# Reading a Designed Interface on a PadR N-terminal Domain

The target is a transcription regulator PadR N-terminal domain-containing protein from Actinomycetes.

Target sequence: MAAQSRDTTNEAIDITTAANGSPAAVTPEEREWLDHRVESWVETYKKSMLTPIALSLVATHQPAEISTIAEAVTAATGWQITERGLYRTIKRLQDSGFLVSTAVDAPRTGAKRKLLSLTPLGASYLSGIKGSLVEVPEER

Starting binder sequence: MSLYEKIHALLEEVYSKYVPEISDDLKSFIQWAAQNIEDKFEAGGMSDEQVLEFGRGFFDPDLPEAAEEFAEALLEIYKELRQ

The two are predicted to dock like this:
């Protein structure tokens, strides 16, 4: 007798008659839920990765306006990052000392433009993140 | 009213409808956003759909009515500039 690990659900998941040896098919409701879960996880991943990507692109383009970095992120990743979301990331990186900005006057309005540059601390932070990245192992 | 001033006022107007208070951090974002939008409009070359998508990005995803209101008004400003 196999020691069953639980459970009120049918352990014999082989159950369903997946004709080609696949796991039991997911229902339409499960598929929708799964798609949403994957999408949510990917959004979290994008938010986390935006930090090293933004730092790297500032390092490449510095001294650069935020709008230049926004275009570079889109070109490098194909992601649709909102301007609001990017601004928050940049502001947090500035507040933490990883980026610095200098003000330059806009020619027509006199409004201040900010040119971003990477600090030595920011370069070290970027290097530490890049040295910790891993690839998901392949299934066999 | 300059293009910058029009956009800044529009951002303030829309945000004030959907948030209880415009914090100092949000004021700073609005100033930056208005300059960014003016620069993009002066560069030109956007389709109507690109302007709408661009405009929606200045609001959080949990404010979809605000994003649409702003994007539509922003598109009208852009159309006036192209004439």
């Amino acid at each position: 007798m196999a020691a069953q690990s639980r459970d009120t659900t049918n352990e014999a998941i082989d159950i369903t008659t997946a004709a080609n040896g696949s796991p039991a098919a997911v229902t339409p409701e499960e598929r929708e839920w799964l798609d949403h879960r994957v999408e949510s996880w990917v959004e979290t991943y994008k938010k986390s990765m935006l930090t090293p990507i933004a730092l790297s692109l500032v390092a490449t383009h510095q001294p650069a306006e935020i709008s230049t970095i926004a275009e570079a992120v889109t070109a490098a990743t194909g992601w649709q990052i909102t301007e609001r979301g990017l601004y928050r990331t940049i502001k947090r990186l500035q507040d933490s000392g990883f980026l610095v900005s200098t003000a330059v006057d806009a020619p027509r309005t006199g409004a201040k433009r900010k040119l971003l540059s990477l600090t030595p601390l920011g370069a070290s932070y970027l290097s530490g993140i890049k040295g910790s990245l891993v690839e998901v192992p392949e299934e066999r | 009213m300059s293009l910058y001033e029009k956009i800044h006022a529009l951002l303030e107007e829309v945000y004030s409808k959907y948030v209880p208070e415009i914090s100092d951090d949000l004021k700073s974002f609005i100033q930056w956003a208005a300059q960014n939008i003016e620069d993009k409009f002066e560069a030109g070359g956007m389709s109507d759909e690109q302007v709408l998508e661009f405009g929606r990005g200045f609001f959080d995803p949990d404010l979809p009515e605000a994003a649409e209101e702003f994007a539509e008004a922003l598109l009208e400003i852009y159309k006036e500039l192209r004439q």

Every structure, contact and binding outcome described here was computed, and none was measured in the laboratory.

## The helix 3 glycine and the helix 2 face

The starting design was the first baseline, the version against which a change is judged. In its helix 3, Gly57 had no side chain to offer, but its backbone hydrogen-bonded with the backbone of the target's Glu83 and Arg84. The change was Gly57→Tyr. It was predicted to weaken binding greatly, so the baseline stayed as it was. Tyr57 reached Gln80 and Thr82 and kept the backbone pairing with Glu83, but not with Arg84. The likely reason is bulk: a large ring had to fit where there had been almost nothing.

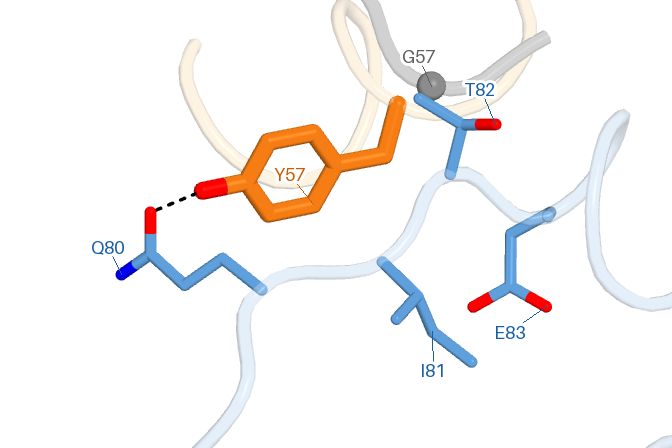
Close-up of Gly57→Tyr, with the old side chain in gray, the new one in orange and the target's Gln80, Ile81, Thr82 and Glu83 in blue. These views use one predicted model apiece and draw its polar contacts as dashes; some don't hold up in repeat predictions, and the text doesn't count them.

The next design carried Asp39→Asn, in the middle of helix 2. Asp39 formed a salt bridge with the target's Arg113, although it also sat near Glu65, which carries the same negative charge. The change was predicted to weaken binding, and it was dropped. Asn39 made no lasting contact with the target, and the hydrogen bond from the binder's Gln35 to Thr109 was lost too. Asparagine is similar in size but neutral, so the missing charge probably mattered.

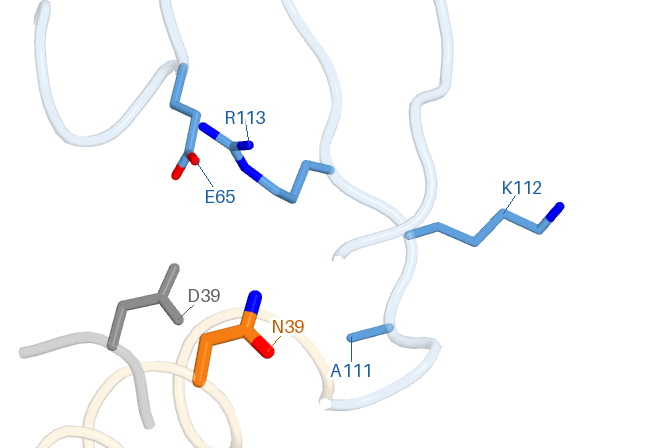
Close-up of Asp39→Asn near the target's Glu65, Ala111, Lys112 and Arg113.

Two changes then came together: Phe29→Glu in helix 2 and Phe58→Leu in helix 3. Phe29 had lain against the target's Arg84 and Tyr87, and Phe58 against Glu83. The pair was predicted to impair binding, leaving the baseline in place. Glu29 gained salt bridges with Arg84 and Arg88, and Leu58 touched Glu83 and Tyr87, but the binder shifted, and Gly57 lost its backbone bond with Glu83. New charge pairs apparently did not make up for what the two aromatic rings had supplied, though the pair cannot show which loss counted more.

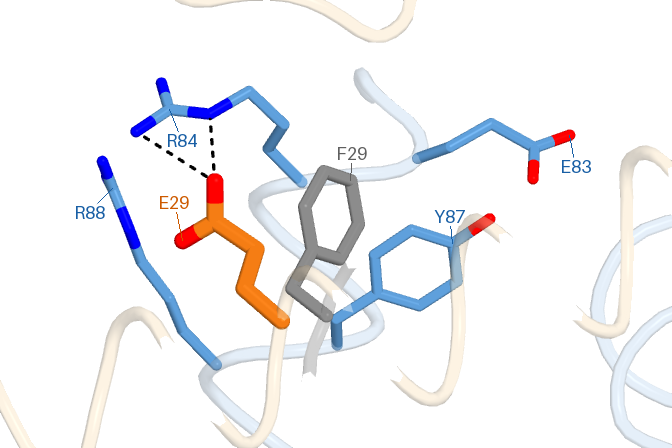
Close-up of Phe29→Glu, with the target's Glu83, Arg84, Tyr87 and Arg88.

## Helix 1, helix 3 and the loop beyond

The following design combined Tyr15→Asn in helix 1 with Glu53→Pro in helix 3. Both old residues sat at the margin, Tyr15 just reaching the target's Arg84 and Glu53 just reaching Gln80. Together the changes were predicted to weaken binding, and neither was kept. Both slight contacts vanished, and Gln35 let go of Thr109 and Arg113. Proline fits poorly inside a helix, which may have contributed, but the contacts alone do not settle the cause.

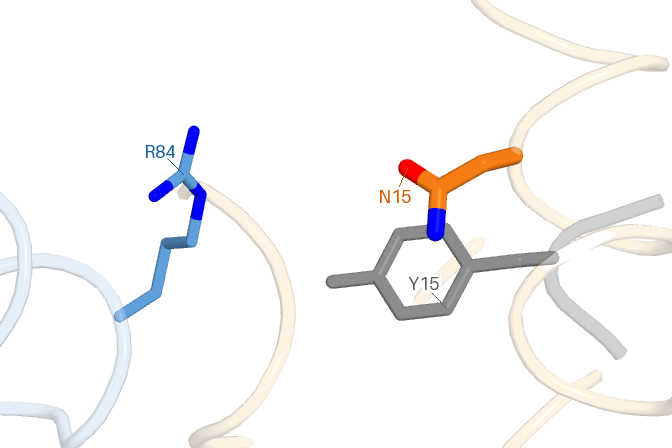
Close-up of Tyr15→Asn beside the target's Arg84.

Next came Leu26→Ala in helix 2 with Asp60→Tyr in the loop after helix 3. Leu26 had only grazed Arg84, whereas Asp60 held a salt bridge with the target's Arg88. This design, too, was predicted to impair binding, and the baseline did not move. Tyr60 met little more than the edge of Thr82, and the salt bridge between the binder's Lys40 and the target's Glu71 also disappeared. Losing a negative charge opposite Arg88 is a plausible cause, but the smaller residue at 26 cannot be excluded.

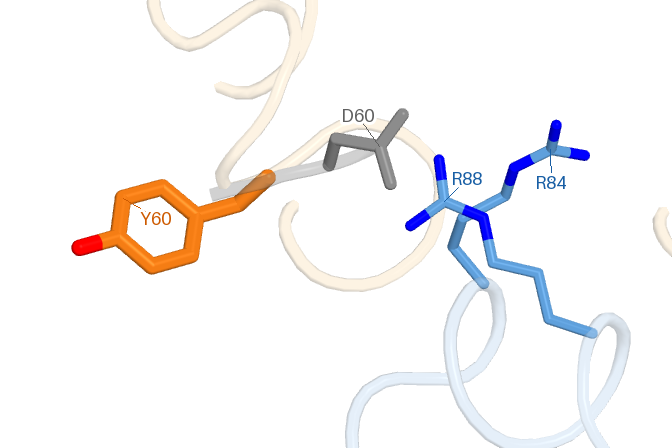
Close-up of Asp60→Tyr, with the target's Arg84 and Arg88.

## The centre of helix 2

Trp32→Phe and Gln35→Leu were made together, one helical turn apart. Trp32 had packed against the target's Ile66, Glu83 and Tyr87. Gln35 had hydrogen-bonded to Thr109 and lain against Arg113. The pair was predicted to strengthen binding and became the new baseline. Phe32 kept Ile66 and Tyr87 but gave up Glu83, while Leu35 traded its hydrogen bond for packing on Ala106, Ala111 and Arg113. A greasy side chain beside two alanines makes chemical sense, though the gain cannot be assigned to either change alone.

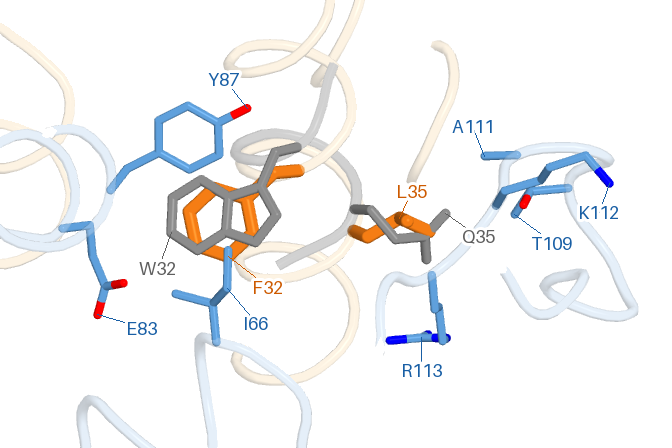
Close-up of Trp32→Phe and Gln35→Leu, with the target's Ile66, Glu83, Tyr87, Thr109, Ala111, Lys112 and Arg113.

## Supporting positions around the core

On this baseline, Tyr15→Val was made alone. As before, Tyr15 only brushed the target's Arg84. The change was predicted to weaken binding greatly, and it was set aside. The model could not place this binder reliably, so its contacts cannot be read. So slight an original contact does not explain so large an effect.

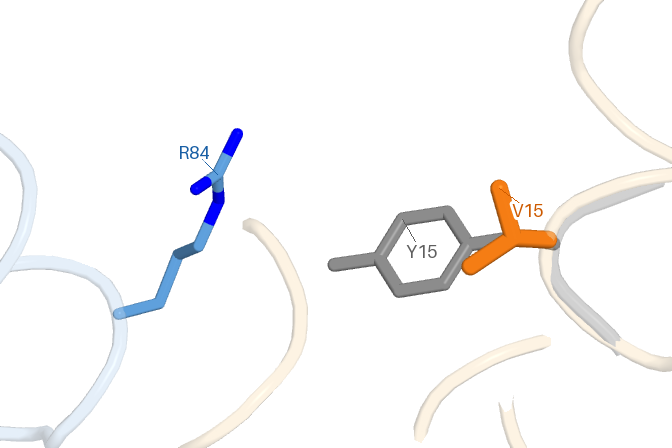
Close-up of Tyr15→Val, the variant laid onto the earlier design's pose, near the target's Arg84.

Gly57→Lys returned to the glycine whose backbone paired with Glu83 and Arg84. It was predicted to impair binding severely, and the glycine stayed. No dependable placement emerged here either. Like tyrosine, lysine is much larger than glycine, so crowding is again a reasonable inference.

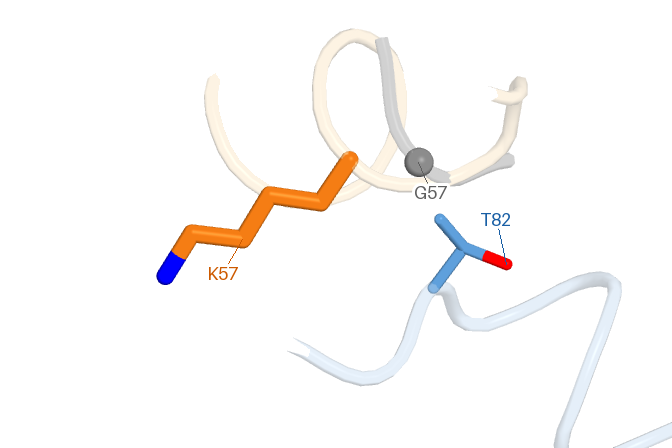
Close-up of Gly57→Lys, with the target's Thr82.

Glu42→Gln, near the end of helix 2, was combined with Asp60→Thr. Glu42 had paired with Arg108 in the starting design but had no steady partner in the current baseline; Asp60 still held Arg88. The two changes were predicted to weaken binding by a wide margin, and the baseline remained. The binder took up a different pose, with Gln42 against Ala111 and Thr60 at the fringe of Thr82. Both replacements removed negative charge, and the loss opposite Arg88 may have mattered, but the pair does not isolate it.

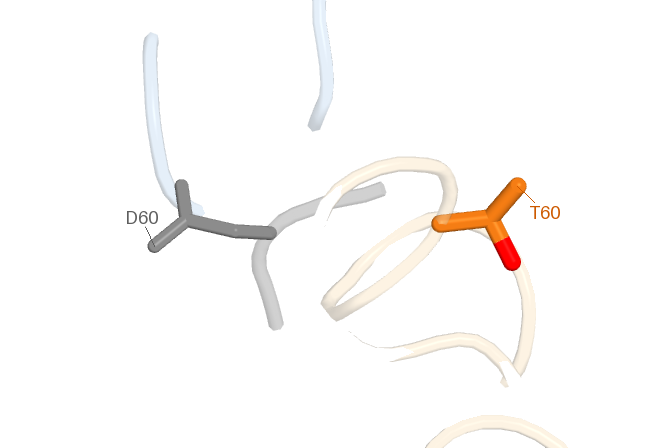
Close-up of Asp60→Thr, the old binder laid onto the new pose, with no target residue close enough to be drawn.

Tyr4→Phe, in helix 1, removed only a hydroxyl group. Tyr4 had packed on the target's Thr109 and Ala111. Binding was predicted to stay about the same, so the tyrosine was retained. Phe4 covered the same two residues, and the binder's Gln31 came to rest on Ala111. The ring, rather than the hydroxyl, seems to do the work here.

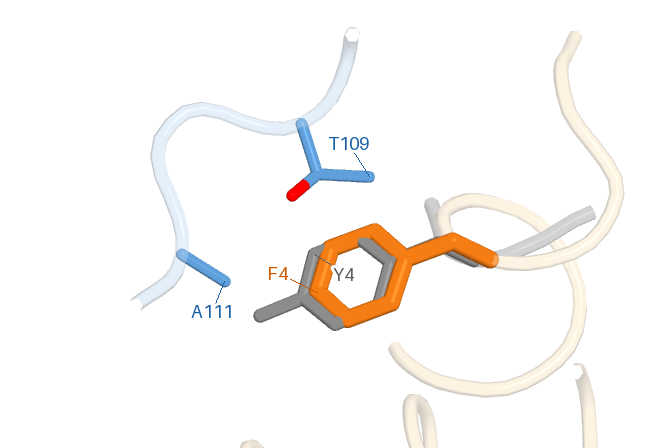
Close-up of Tyr4→Phe, with the target's Thr109 and Ala111.

## The aromatic pair on helix 2

Phe29→Ser replaced the ring that lay on the target's Arg84 and Tyr87. This change was predicted to impair binding greatly and was not adopted. The model gave no placement firm enough to interpret. Serine is small and polar, so it could hardly replace the lost aromatic surface.

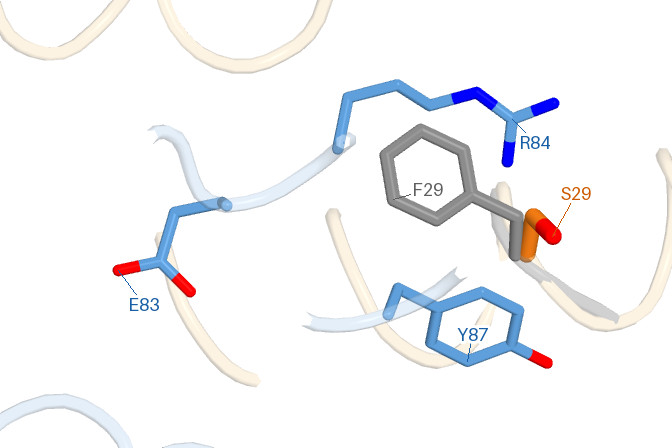
Close-up of Phe29→Ser, the variant laid onto the earlier design's pose, with the target's Glu83, Arg84 and Tyr87.

Phe32→Tyr added a hydroxyl to the ring that packed on Ile66 and Tyr87. The change was predicted to improve binding, and Tyr32 entered the baseline. The new residue kept both contacts, added packing on Ser67 and formed a hydrogen bond to Glu83. Since this was the only change, the gain belongs to it, and the likely reason is a ring that can also satisfy a polar neighbor.

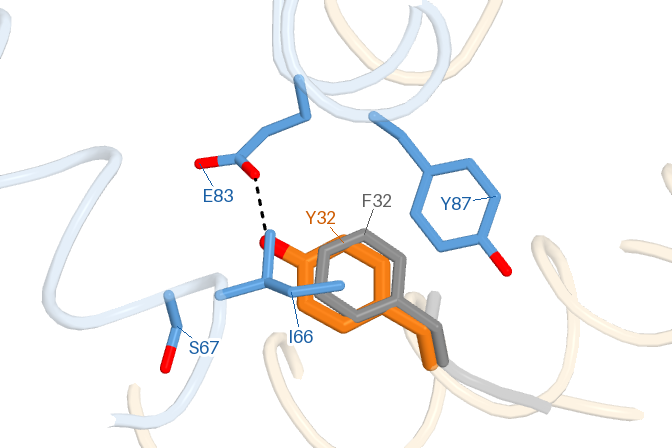
Close-up of Phe32→Tyr, with the target's Ile66, Ser67, Glu83 and Tyr87.

## Helix 2 and helix 3 together

Leu35→Met and Phe58→Val were introduced together. Leu35 lay on the target's Ala111 and Arg113, and Phe58 on Glu83. The design was predicted to weaken binding greatly, so both original residues stayed. Met35 only skimmed Ala111, Lys112 and Arg113, Val58 hardly reached Arg84, and Tyr4 lost its hold on Ala111. Valine is much smaller than phenylalanine, which may account for part of the loss, but the two changes cannot be separated.

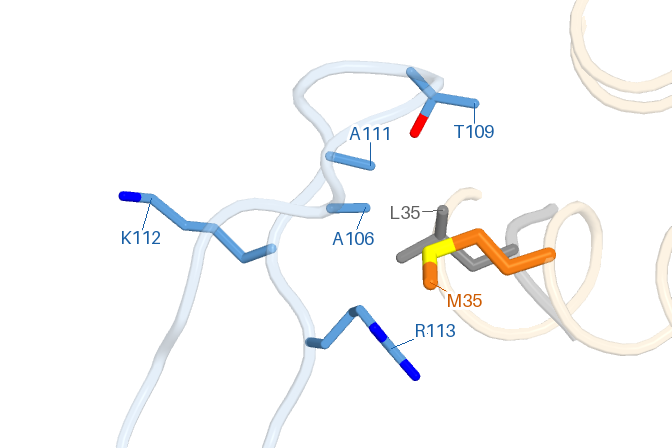
Close-up of Leu35→Met, with the target's Ala106, Thr109, Ala111, Lys112 and Arg113.

The next pair was Ser28→Glu in helix 2 and Gly57→Thr in helix 3. Ser28 had only a marginal contact with Tyr87, while Gly57 had its backbone bonds to Glu83 and Arg84. Together they were predicted to strengthen binding, and both joined the baseline. Glu28 formed a salt bridge with the target's Lys114. Thr57 kept both backbone bonds and packed on Thr82 and Glu83. A new charge pair and a modest side chain both fit the result, but their shares are unknown.

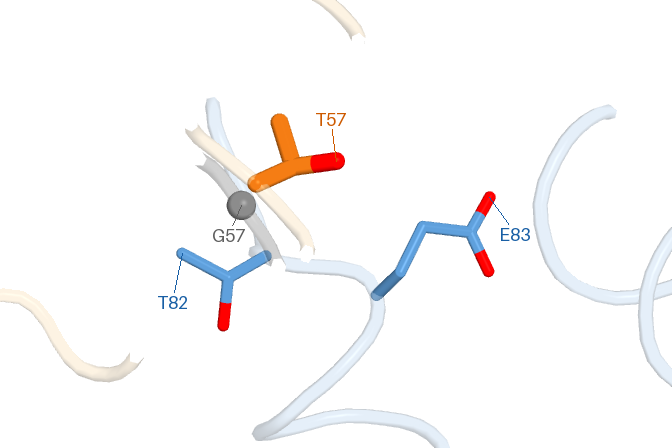
Close-up of Gly57→Thr, with the target's Thr82 and Glu83.

## Phe29 and its neighbors

Phe29→Leu was made alone; the phenylalanine now touched Glu83, Arg84 and Tyr87. It was predicted to impair binding greatly, and Phe29 remained. The placement was again too uncertain to read. Leucine is greasy but not aromatic, which suggests that this site needs a ring, not just any apolar side chain.

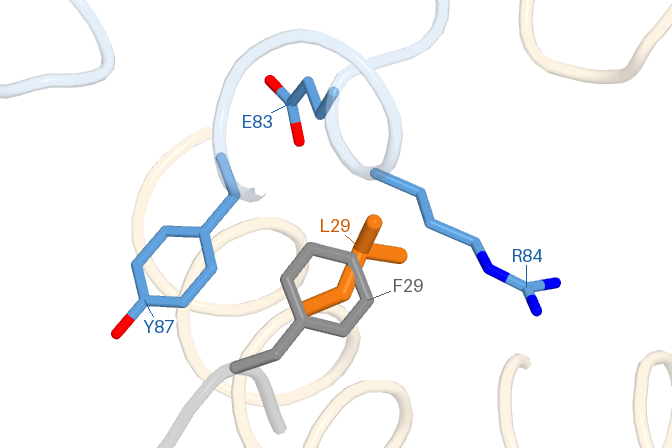
Close-up of Phe29→Leu, with the target's Glu83, Arg84 and Tyr87.

Leu26→Ile swapped two side chains of equal size where contact with Arg84 was slight. Binding was predicted to be essentially unaffected, and the leucine was kept. Ile26 touched Arg84 just as lightly, and the binder's Asp25 gained a salt bridge with that arginine. So similar a replacement would be expected to change little.

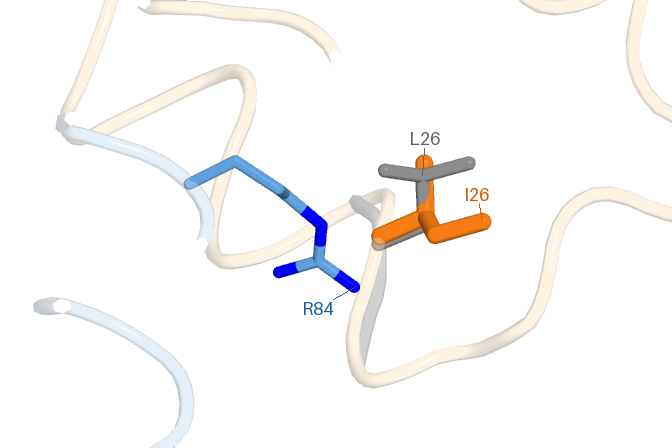
Close-up of Leu26→Ile beside the target's Arg84.

Phe29→Leu was then joined by Phe59→Lys, in the loop, where Phe59 had lightly touched Thr82 and Arg84. The pair was predicted to weaken binding greatly and was rejected. The pose was not trustworthy. Because Phe29→Leu had an equally large predicted cost alone, the effect of Lys59 remains unknown.

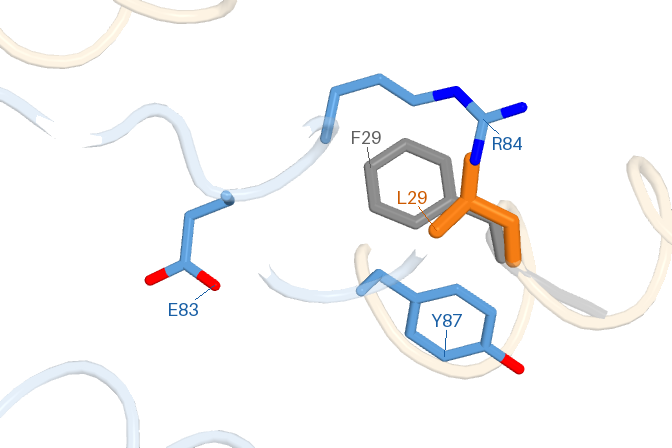
Close-up of Phe29→Leu, the variant laid onto the earlier design's pose, with the target's Glu83, Arg84 and Tyr87.

## Charges and the helix 3 ring

Asp39→Gln and Lys40→Gly changed two neighbors that held salt bridges, Asp39 with Arg113 and Lys40 with Glu71. The design was predicted to impair binding severely, and the baseline kept both charges. No reliable contacts could be read. Losing two charged partners at once is a sensible explanation, but glycine also loosens helices.

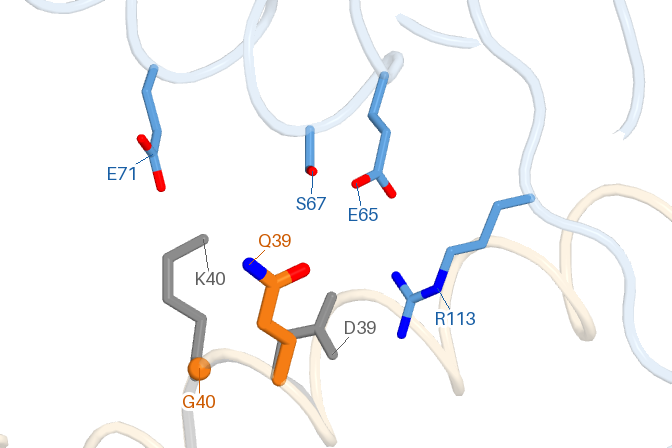
Close-up of Asp39→Gln and Lys40→Gly, the variant laid onto the earlier design's pose, with the target's Glu65, Ser67, Glu71 and Arg113.

Phe58→Trp enlarged the ring resting on Glu83. It was predicted to weaken binding, so Phe58 stayed. Trp58 still packed on Glu83, but Tyr32 and the binder's Asn36 both lost their hydrogen bonds to that residue, and Asn36 left Ser67. The larger ring probably disturbed its neighbors.

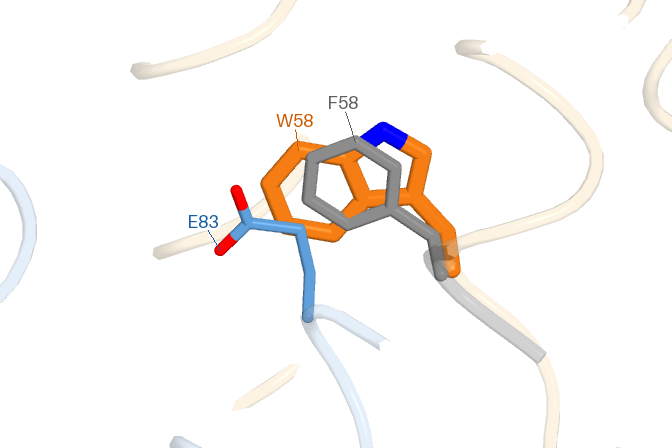
Close-up of Phe58→Trp, with the target's Glu83.

## The finished interface

The best design overall was the one that introduced Glu28 and Thr57 alongside Tyr32 and Leu35. It was predicted to bind far more strongly than the starting design.

Final binder sequence: MSLYEKIHALLEEVYSKYVPEISDDLKEFIQYAALNIEDKFEAGGMSDEQVLEFGRTFFDPDLPEAAEEFAEALLEIYKELRQ

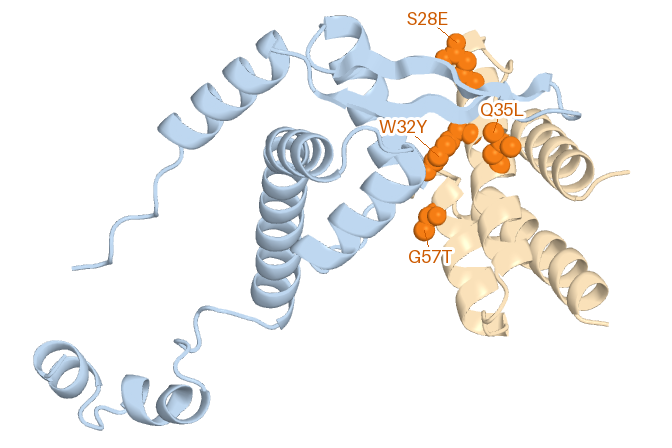
The whole final complex, with the target in pale blue, the binder in pale orange and the side chains that differ from the start as orange spheres.

## What this target wants from a binder

The predictions favor a helix 2 that presents aromatic rings to the target's Ile66, Glu83, Arg84 and Tyr87. Position 29 needs phenylalanine: serine and leucine each failed alone in the predictions, and glutamate fared poorly in a pair. Position 32 favors tyrosine, whose ring packs while its hydroxyl allows a hydrogen bond with Glu83. Leucine at 35 suits the patch around Ala111 and Arg113, though its benefit was never isolated.

Charge should be matched around this core. Asp39 opposite Arg113 has the clearest support. Glu28 near Lys114, Lys40 near Glu71 and Asp60 near Arg88 are sensible pairings whose separate worth remains untested.

In helix 3, position 57 should stay small: threonine was accepted in a favorable pair, while tyrosine and lysine were not tolerated. Phenylalanine at 58 is the safest choice, since tryptophan was predicted to be worse and the smaller replacements appeared only in unfavorable pairs. Tyr15 also deserves to be kept, although its contacts do not say why. Positions 4 and 26 accept close relatives, phenylalanine and isoleucine.